# Fitting a minibinder to a protein-tyrosine-phosphatase

How can a small helical protein grip a surface where acidic and basic side chains, exposed backbone and nonpolar patches lie side by side? This site on a protein-tyrosine-phosphatase from Puniceispirillum, built mostly of loops, poses that problem.

Target: MSIDKPFWNRLDIASLDGADKTGNLGAVLLASCPGLRAHSTATDSDIKDDVERLAAAGADFVLSLIEADDRTRLGVTALDDMIAAVGLENASFPIRDHGVPPKEQTTELEQLLDGVEARIRNGKTIVIHCQAGLGRTGMIAGILLRRFGIDGETAIKTIRQIRLGSIETSAQEDFVKGWG

Starting binder: MSDEKLSEKEVKHRLKRMKEVAGNLEVLDYFVSREEKNKSFQEYLKKNPKAKKQFEELLKKLQ

Structure prediction before any mutation:
């Protein structure tokens, strides 16, 4: 993979028709997991390089959606330390691969997204990532667009235009459409 | 193979998604590779010749 090509796509909510544009809107970066390479598990050097690329792109906050078992399998157990080392804030909301948040976590998810939304309205750039940056990442970004006033069908279409392949399963589609 | 159990509706949905992303071979390969390893998906294809043909056409795009 070329080191010049971003492993993320940029979603500018301020450019979207129908979005609530209150505040000084920052951006969202829809990304694969920092450090991943095609032929090996991640090394600490690869994680550091990718996190620095996110910071250079203007990232302020990283929302990680991978589970603890994923972190071990992918070799990214140092990810949180590397994010902190470059001065970025982060949070974790683990979601099962191909899955959706369980109903029991709805309040926790809404509180998390309150914080993400407030950061965006204050000009901050937020990274959302899972492993591939498609299913779980796209679903959470879709819900975020719902919070900015975009309907579920339009949110899904928009995210798929920005990052092809986003929102993988029918359960993930239904979660975006049925949210709220 | 993956043990994820898929309904008929979900298999059809995933086939539809593969067709929707088929314009980008890297993304298509990601989708196809995951379901190629799924027992439930493959068992559905064995029982459903139309779906099996659709999946095989998608595989040809990756060759």

All structures and outcomes here are computed, and none has been tested by experiment. Each step edits the template, the best design so far. Residues numbered above 63 are the target's, and the others named here are the binder's.

## Step 1: R17Q

Problem: R17, in helix 1, lies against the like-charged R160 and hydrogen-bonds to the backbone of G165, S166 and I167. What does R17Q do?

Solution: The variant is inferior by the score. Glutamine keeps only the bond to I167, and may be too short to rest against R160.

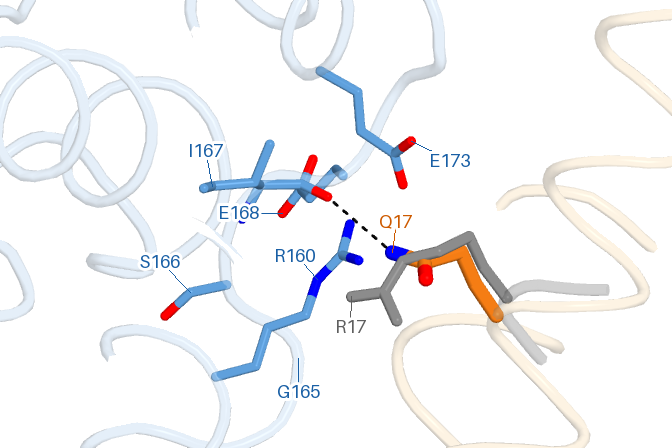
R17Q near R160 and G165 to I167, with the old side chain gray, the new one orange and target residues blue. Only one of the repeated predictions is pictured each time, with dashes for its possible hydrogen bonds; the text counts only contacts that most of the models share.

## Step 2: E10T and R14Y

Problem: In helix 1, E10 hydrogen-bonds to S170, while R14 grazes H98 and T169. How do E10T and R14Y fare together?

Solution: By the score, they are far inferior. No reliable binding pose emerges, and neither edit can be singled out.

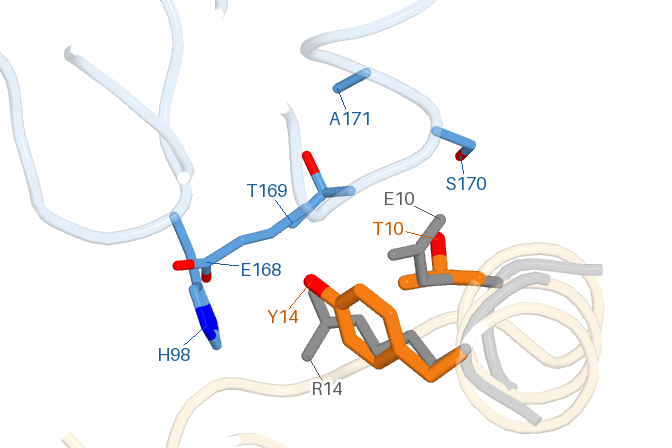
E10T and R14Y overlaid on the template's pose, near H98, T169 and S170.

## Step 3: N24D and R34E

Problem: Loop residue N24 touches L164. R34, in helix 2, forms salt bridges with D97 and E168 and hydrogen-bonds to H98. What follows from N24D and R34E?

Solution: This pair is superior by the score and joins the template. D24 still touches L164, and E34 rests against H98 near the like-charged D97. The salt bridges vanish, as do the bonds from positions 4 and 34 to H98, so the contacts leave the gain unexplained.

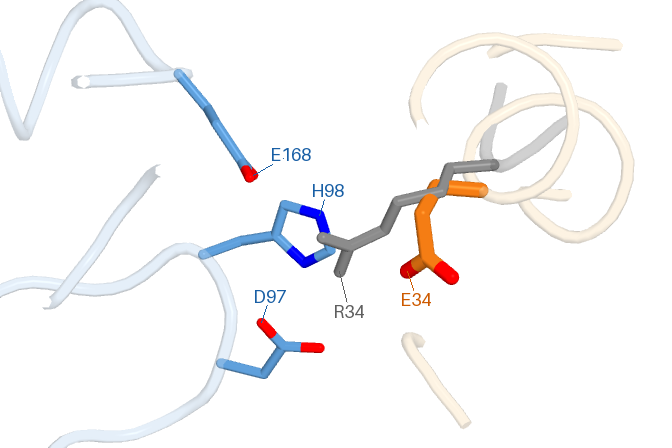
R34E beside D97, H98 and E168.

## Step 4: D24W and E34N

Problem: D24 meets L164, and E34 meets H98. What if D24W and E34N remove both charges?

Solution: The result is far inferior by the score, with no dependable pose. Added bulk in the loop or shorter reach at position 34 could be responsible.

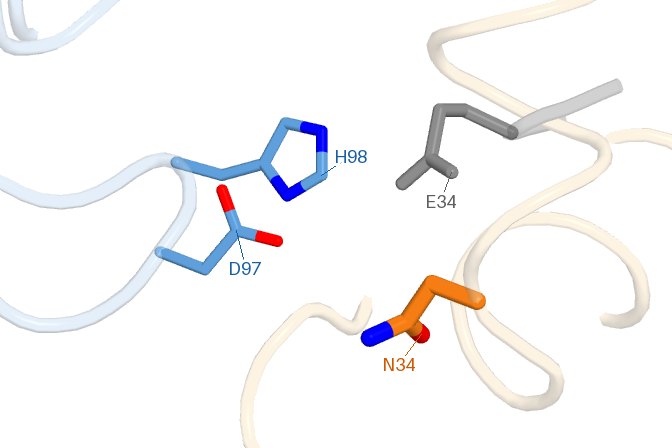
E34N overlaid on the template's pose, near D97 and H98.

## Step 5: R17G and E34D

Problem: R17 bonds to the target's backbone, and E34 touches H98. How does trimming them with R17G and E34D turn out?

Solution: It proves far inferior by the score, and the binder's placement is uncertain. Both edits sacrifice reach, and glycine may also loosen helix 1.

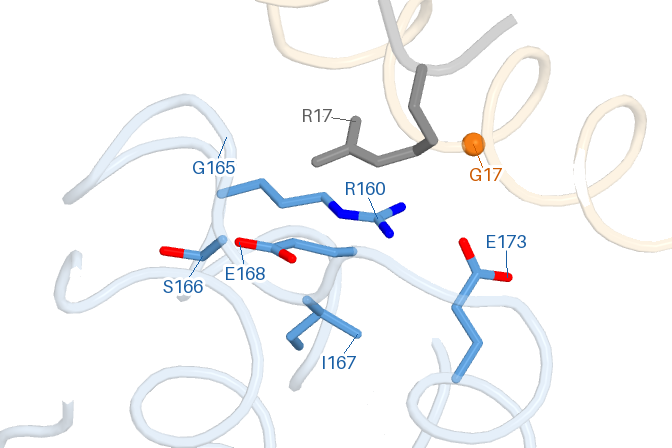
R17G overlaid on the template's pose, near R160 and G165.

## Step 6: Y30D and F31K

Problem: In helix 2, Y30 lies against A132 and L134 and hydrogen-bonds to E168, while F31 covers G165 and E168. What do Y30D and F31K bring?

Solution: They give a design far inferior by the score, without a clear pose. Charged groups probably substitute poorly for broad aromatic surfaces here.

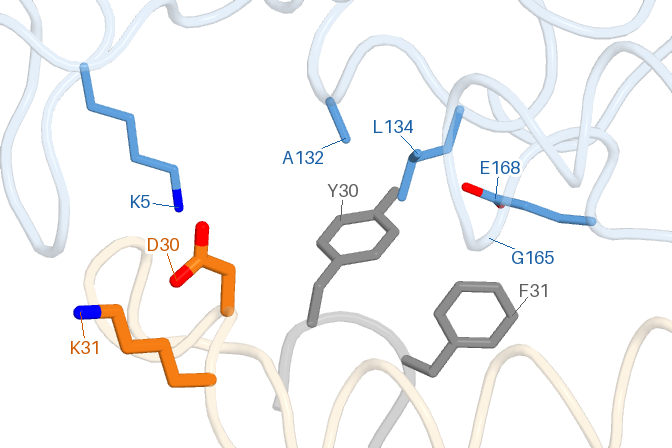
Y30D and F31K overlaid on the template's pose, near A132, L134, G165 and E168.

## Step 7: E10M and R17K

Problem: E10 bonds to S170, and R17 to the backbone of G165 through I167. What happens with E10M and R17K?

Solution: By the score, the pair is far inferior, and its pose is unresolved. Methionine cannot reproduce glutamate's hydrogen bonds, and lysine offers fewer donors than arginine; either may matter.

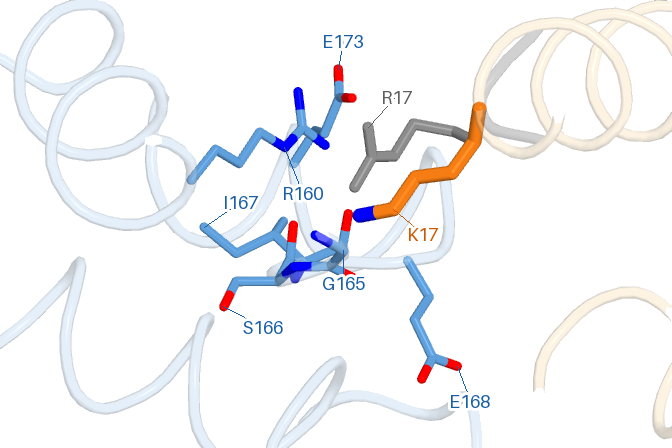
R17K overlaid on the template's pose, near G165, S166 and I167.

## Step 8: H13S and R17S

Problem: H13, in helix 1, bonds to E168 and S170 and touches T169 and E173. One turn along, R17 meets R160 and G165 through I167. How do H13S and R17S compare?

Solution: They are far inferior by the score, with no trustworthy pose. Two small serines probably leave this surface poorly covered.

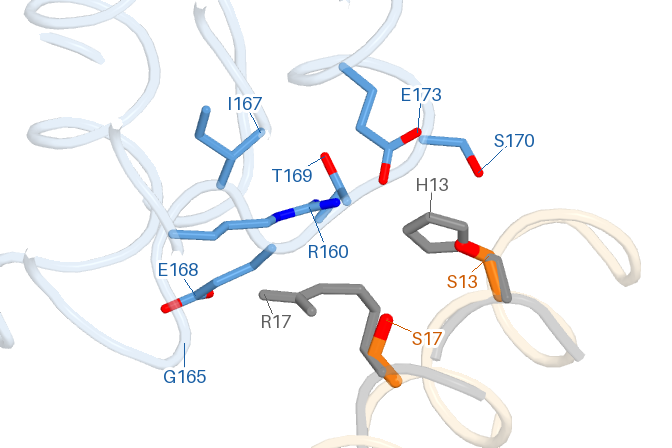
H13S and R17S overlaid on the template's pose, near R160, S170 and E173.

## Step 9: Y30W and F31E

Problem: Y30 contacts A132, L134 and E168, and F31 contacts G165 and E168. What about Y30W with F31E?

Solution: The combination is far inferior by the score and cannot be placed reliably. Tryptophan may crowd the site, or the new glutamate may repel E168.

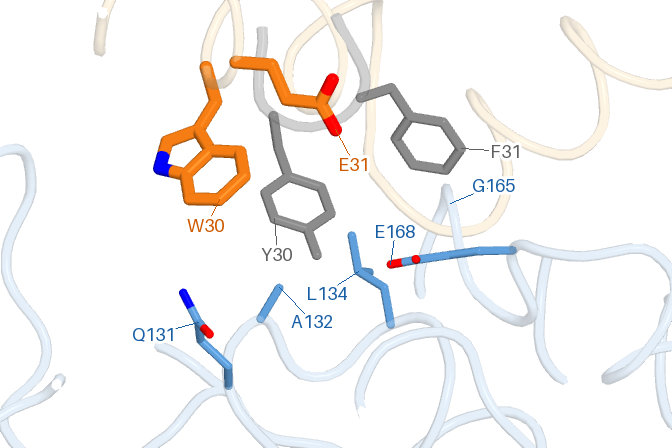
Y30W and F31E overlaid on the template's pose, near A132, L134 and E168.

## Step 10: R14Q

Problem: R14 only brushes H98 and T169. What does R14Q do alone?

Solution: It is far inferior by the score. Q14 grazes E168 and T169, and R17 loses its bond to the I167 backbone. These small shifts hardly explain so large a drop.

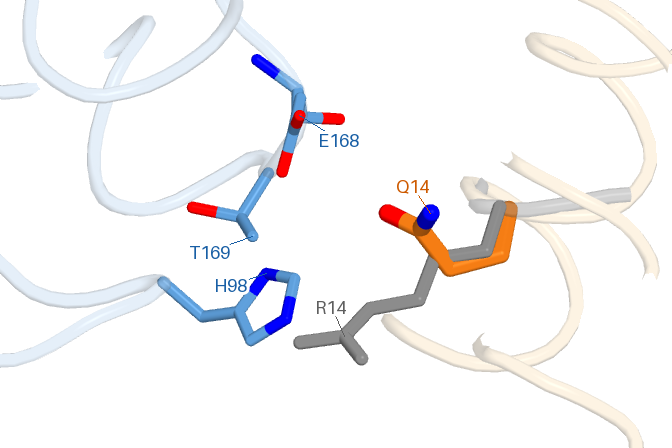
R14Q beside H98, E168 and T169.

## Step 11: R14K

Problem: R14K keeps the positive charge where R14 skims H98 and T169. How does it fare?

Solution: Lysine is also far inferior by the score, and yields no settled pose. Charge alone seems insufficient, so arginine's length or flat guanidinium group may count.

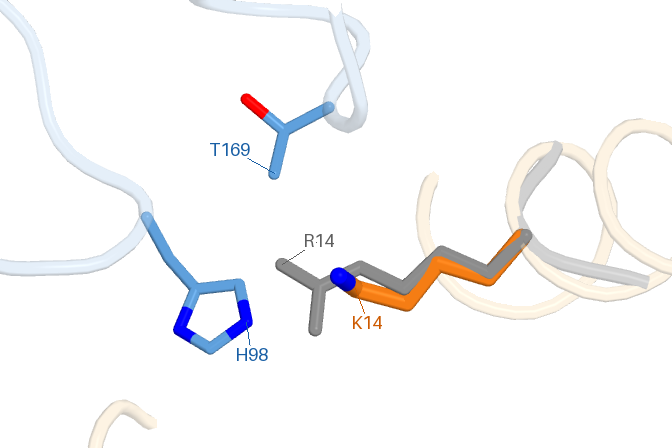
R14K overlaid on the template's pose, near H98 and T169.

## Step 12: E34D

Problem: E34 rests against H98, close to D97. What happens when E34D shortens it by one carbon?

Solution: The design becomes far inferior by the score, its pose uncertain. Since the charge is unchanged, reach toward H98 or aspartate's poorer fit in helices probably matters.

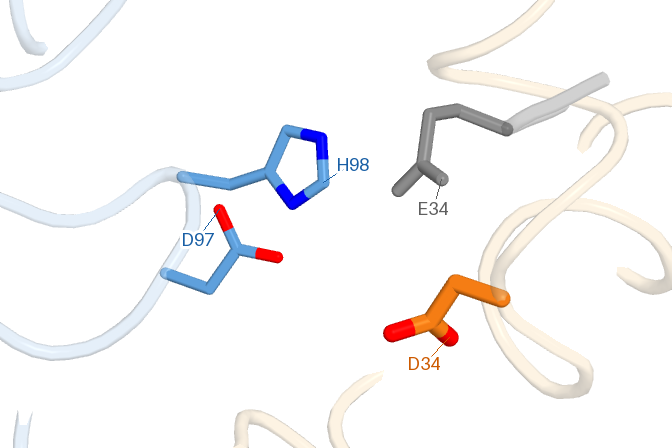
E34D overlaid on the template's pose, near D97 and H98.

## Step 13: E34R

Problem: E34 touches H98 beside the acidic D97. What if E34R restores arginine while D24 stays?

Solution: By the score, the reversal is inferior. The salt bridges to D97 and E168 return, and E4, R14 and R34 bond to H98, while F31 loses contact with E168. Glutamate is thus preferred here, though the contacts do not clearly show why.

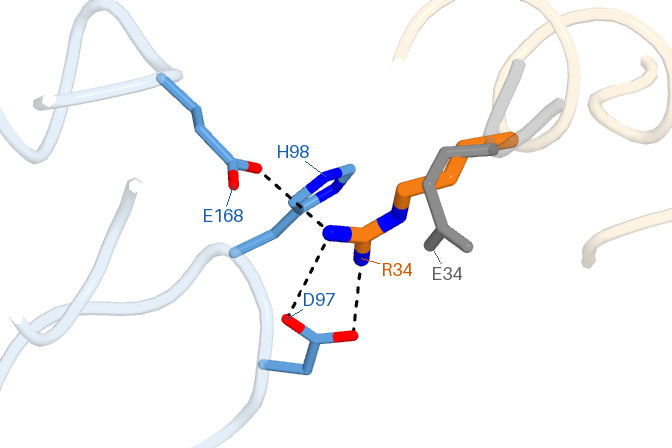
E34R beside D97, H98 and E168.

## Step 14: M1S and R17K

Problem: The binder's N-terminal M1 scarcely reaches D97, while R17 bonds to G165 through I167. What comes of M1S and R17K?

Solution: The variant is far inferior by the score and lacks a reliable pose. Suspicion falls on R17K, shared with step 7, but neither step isolates it.

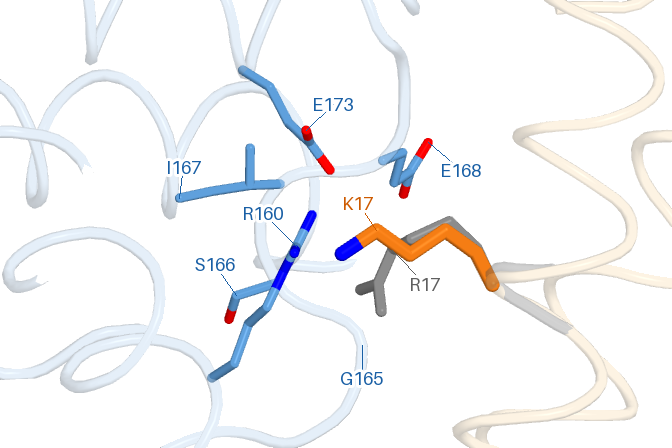
R17K overlaid on the template's pose, near R160 and I167.

## Step 15: R17E and E34D

Problem: R17 lies against R160, and E34 against H98. How does the charge reversal R17E perform with E34D?

Solution: Together they are far inferior by the score, with no clear placement. E34D alone causes a large loss, so this says little about glutamate at position 17.

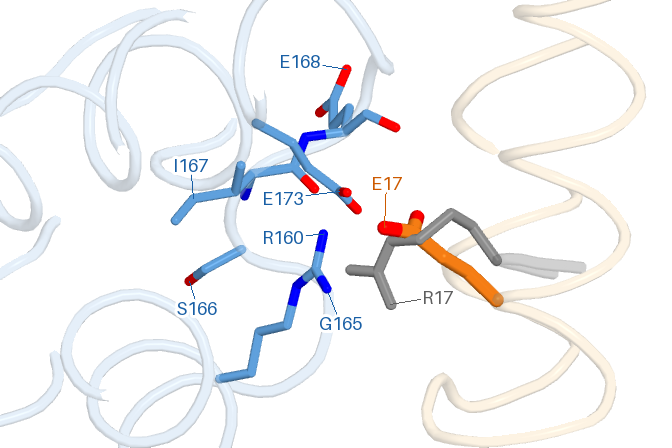
R17E overlaid on the template's pose, near R160, E168 and E173.

## Step 16: H13F

Problem: H13 hydrogen-bonds to E168 and S170 and lies against T169, S170 and E173. What does the nonpolar ring of H13F do?

Solution: Superior by the score, it enters the template. F13 retains the packing without the hydrogen bonds, and F31 loses contact with E168. A larger ring that sheds water more easily may suit this surface.

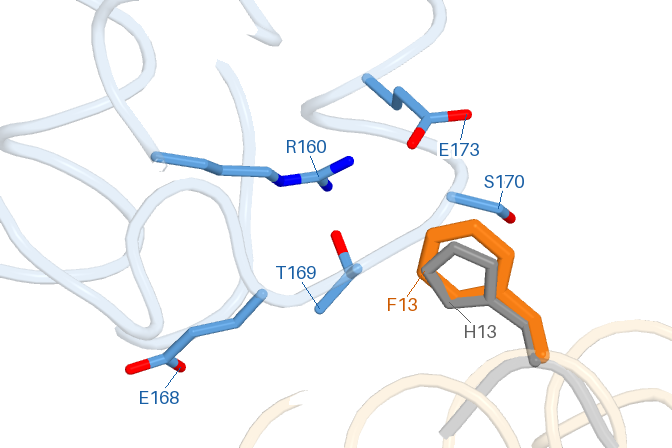
H13F beside T169, S170 and E173.

## Step 17: R17M

Problem: R17 still touches R160 and bonds to G165 through I167. How does the uncharged R17M compare?

Solution: It is about level by the score, so the template keeps R17. M17 rests against R160 and G165. E10 gains contact with T169, F13 and F31 with E168, and D24 leaves L164. Packing and relief of repulsion may offset the lost bonds.

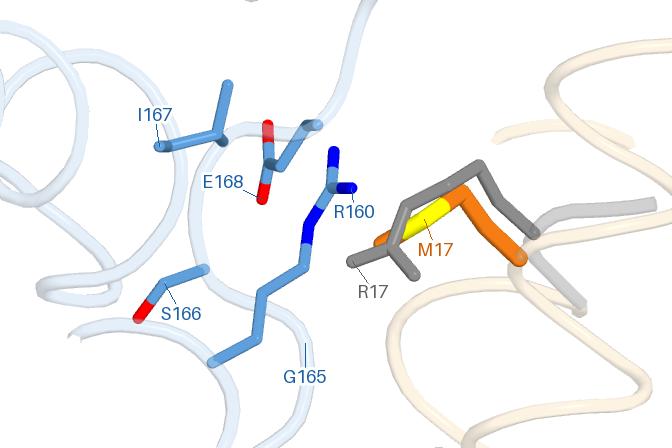
R17M beside R160 and G165.

## Step 18: R17M and E35W

Problem: R17 meets R160 and the nearby backbone, while E35, in helix 2, has no steady partner. What do R17M and E35W do together?

Solution: The pair is superior by the score and is kept. M17 contacts R160 and G165, and W35 lies against H98. E4 gains a salt bridge to R96, F13 touches E168, K16 nears the like-charged R160, and E10 loses its bonds to S170. Since R17M alone is level, the gain likely comes from tryptophan covering H98, at least alongside M17.

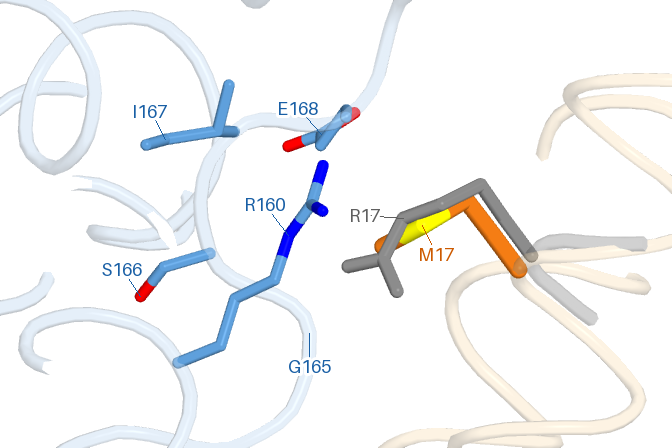
R17M near R160, G165 and I167.

## What this target wants

The step 18 design is the best overall. It carries H13F, R17M, N24D, R34E and E35W, is far superior to the start by the score, and has a confidently predicted interface.

Final binder: MSDEKLSEKEVKFRLKMMKEVAGDLEVLDYFVSEWEKNKSFQEYLKKNPKAKKQFEELLKKLQ

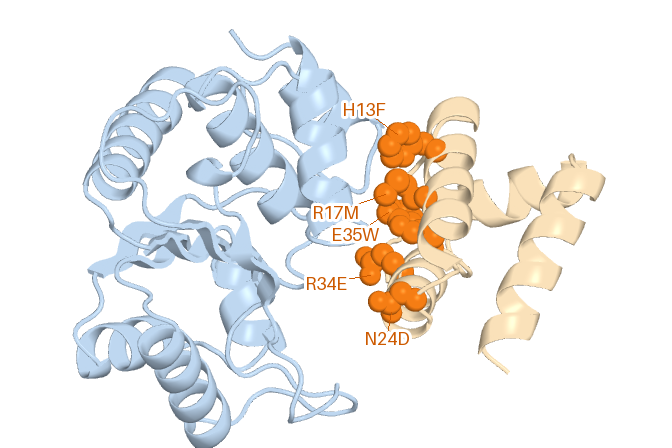
The final complex, with the target pale blue, the binder pale orange and side chains that differ from the start as orange spheres.

In helix 1, the predictions favor phenylalanine at position 13 against E168 through S170 and E173, arginine at 14 near T169, and a long methionine or arginine at 17 against R160 and G165. V21 covers L164, though no edit tests it.

In helix 2, they favor keeping Y30 against A132 and L134 and F31 against G165, with glutamate at 34 and tryptophan at 35 meeting H98.

They weigh against glutamine or lysine at 14, glutamine at 17, aspartate or arginine at 34, and paired edits that put charge into 30 and 31. Overall, predicted binding here seems to depend more on side chains that reach and cover the surface than on added salt bridges or hydrogen bonds.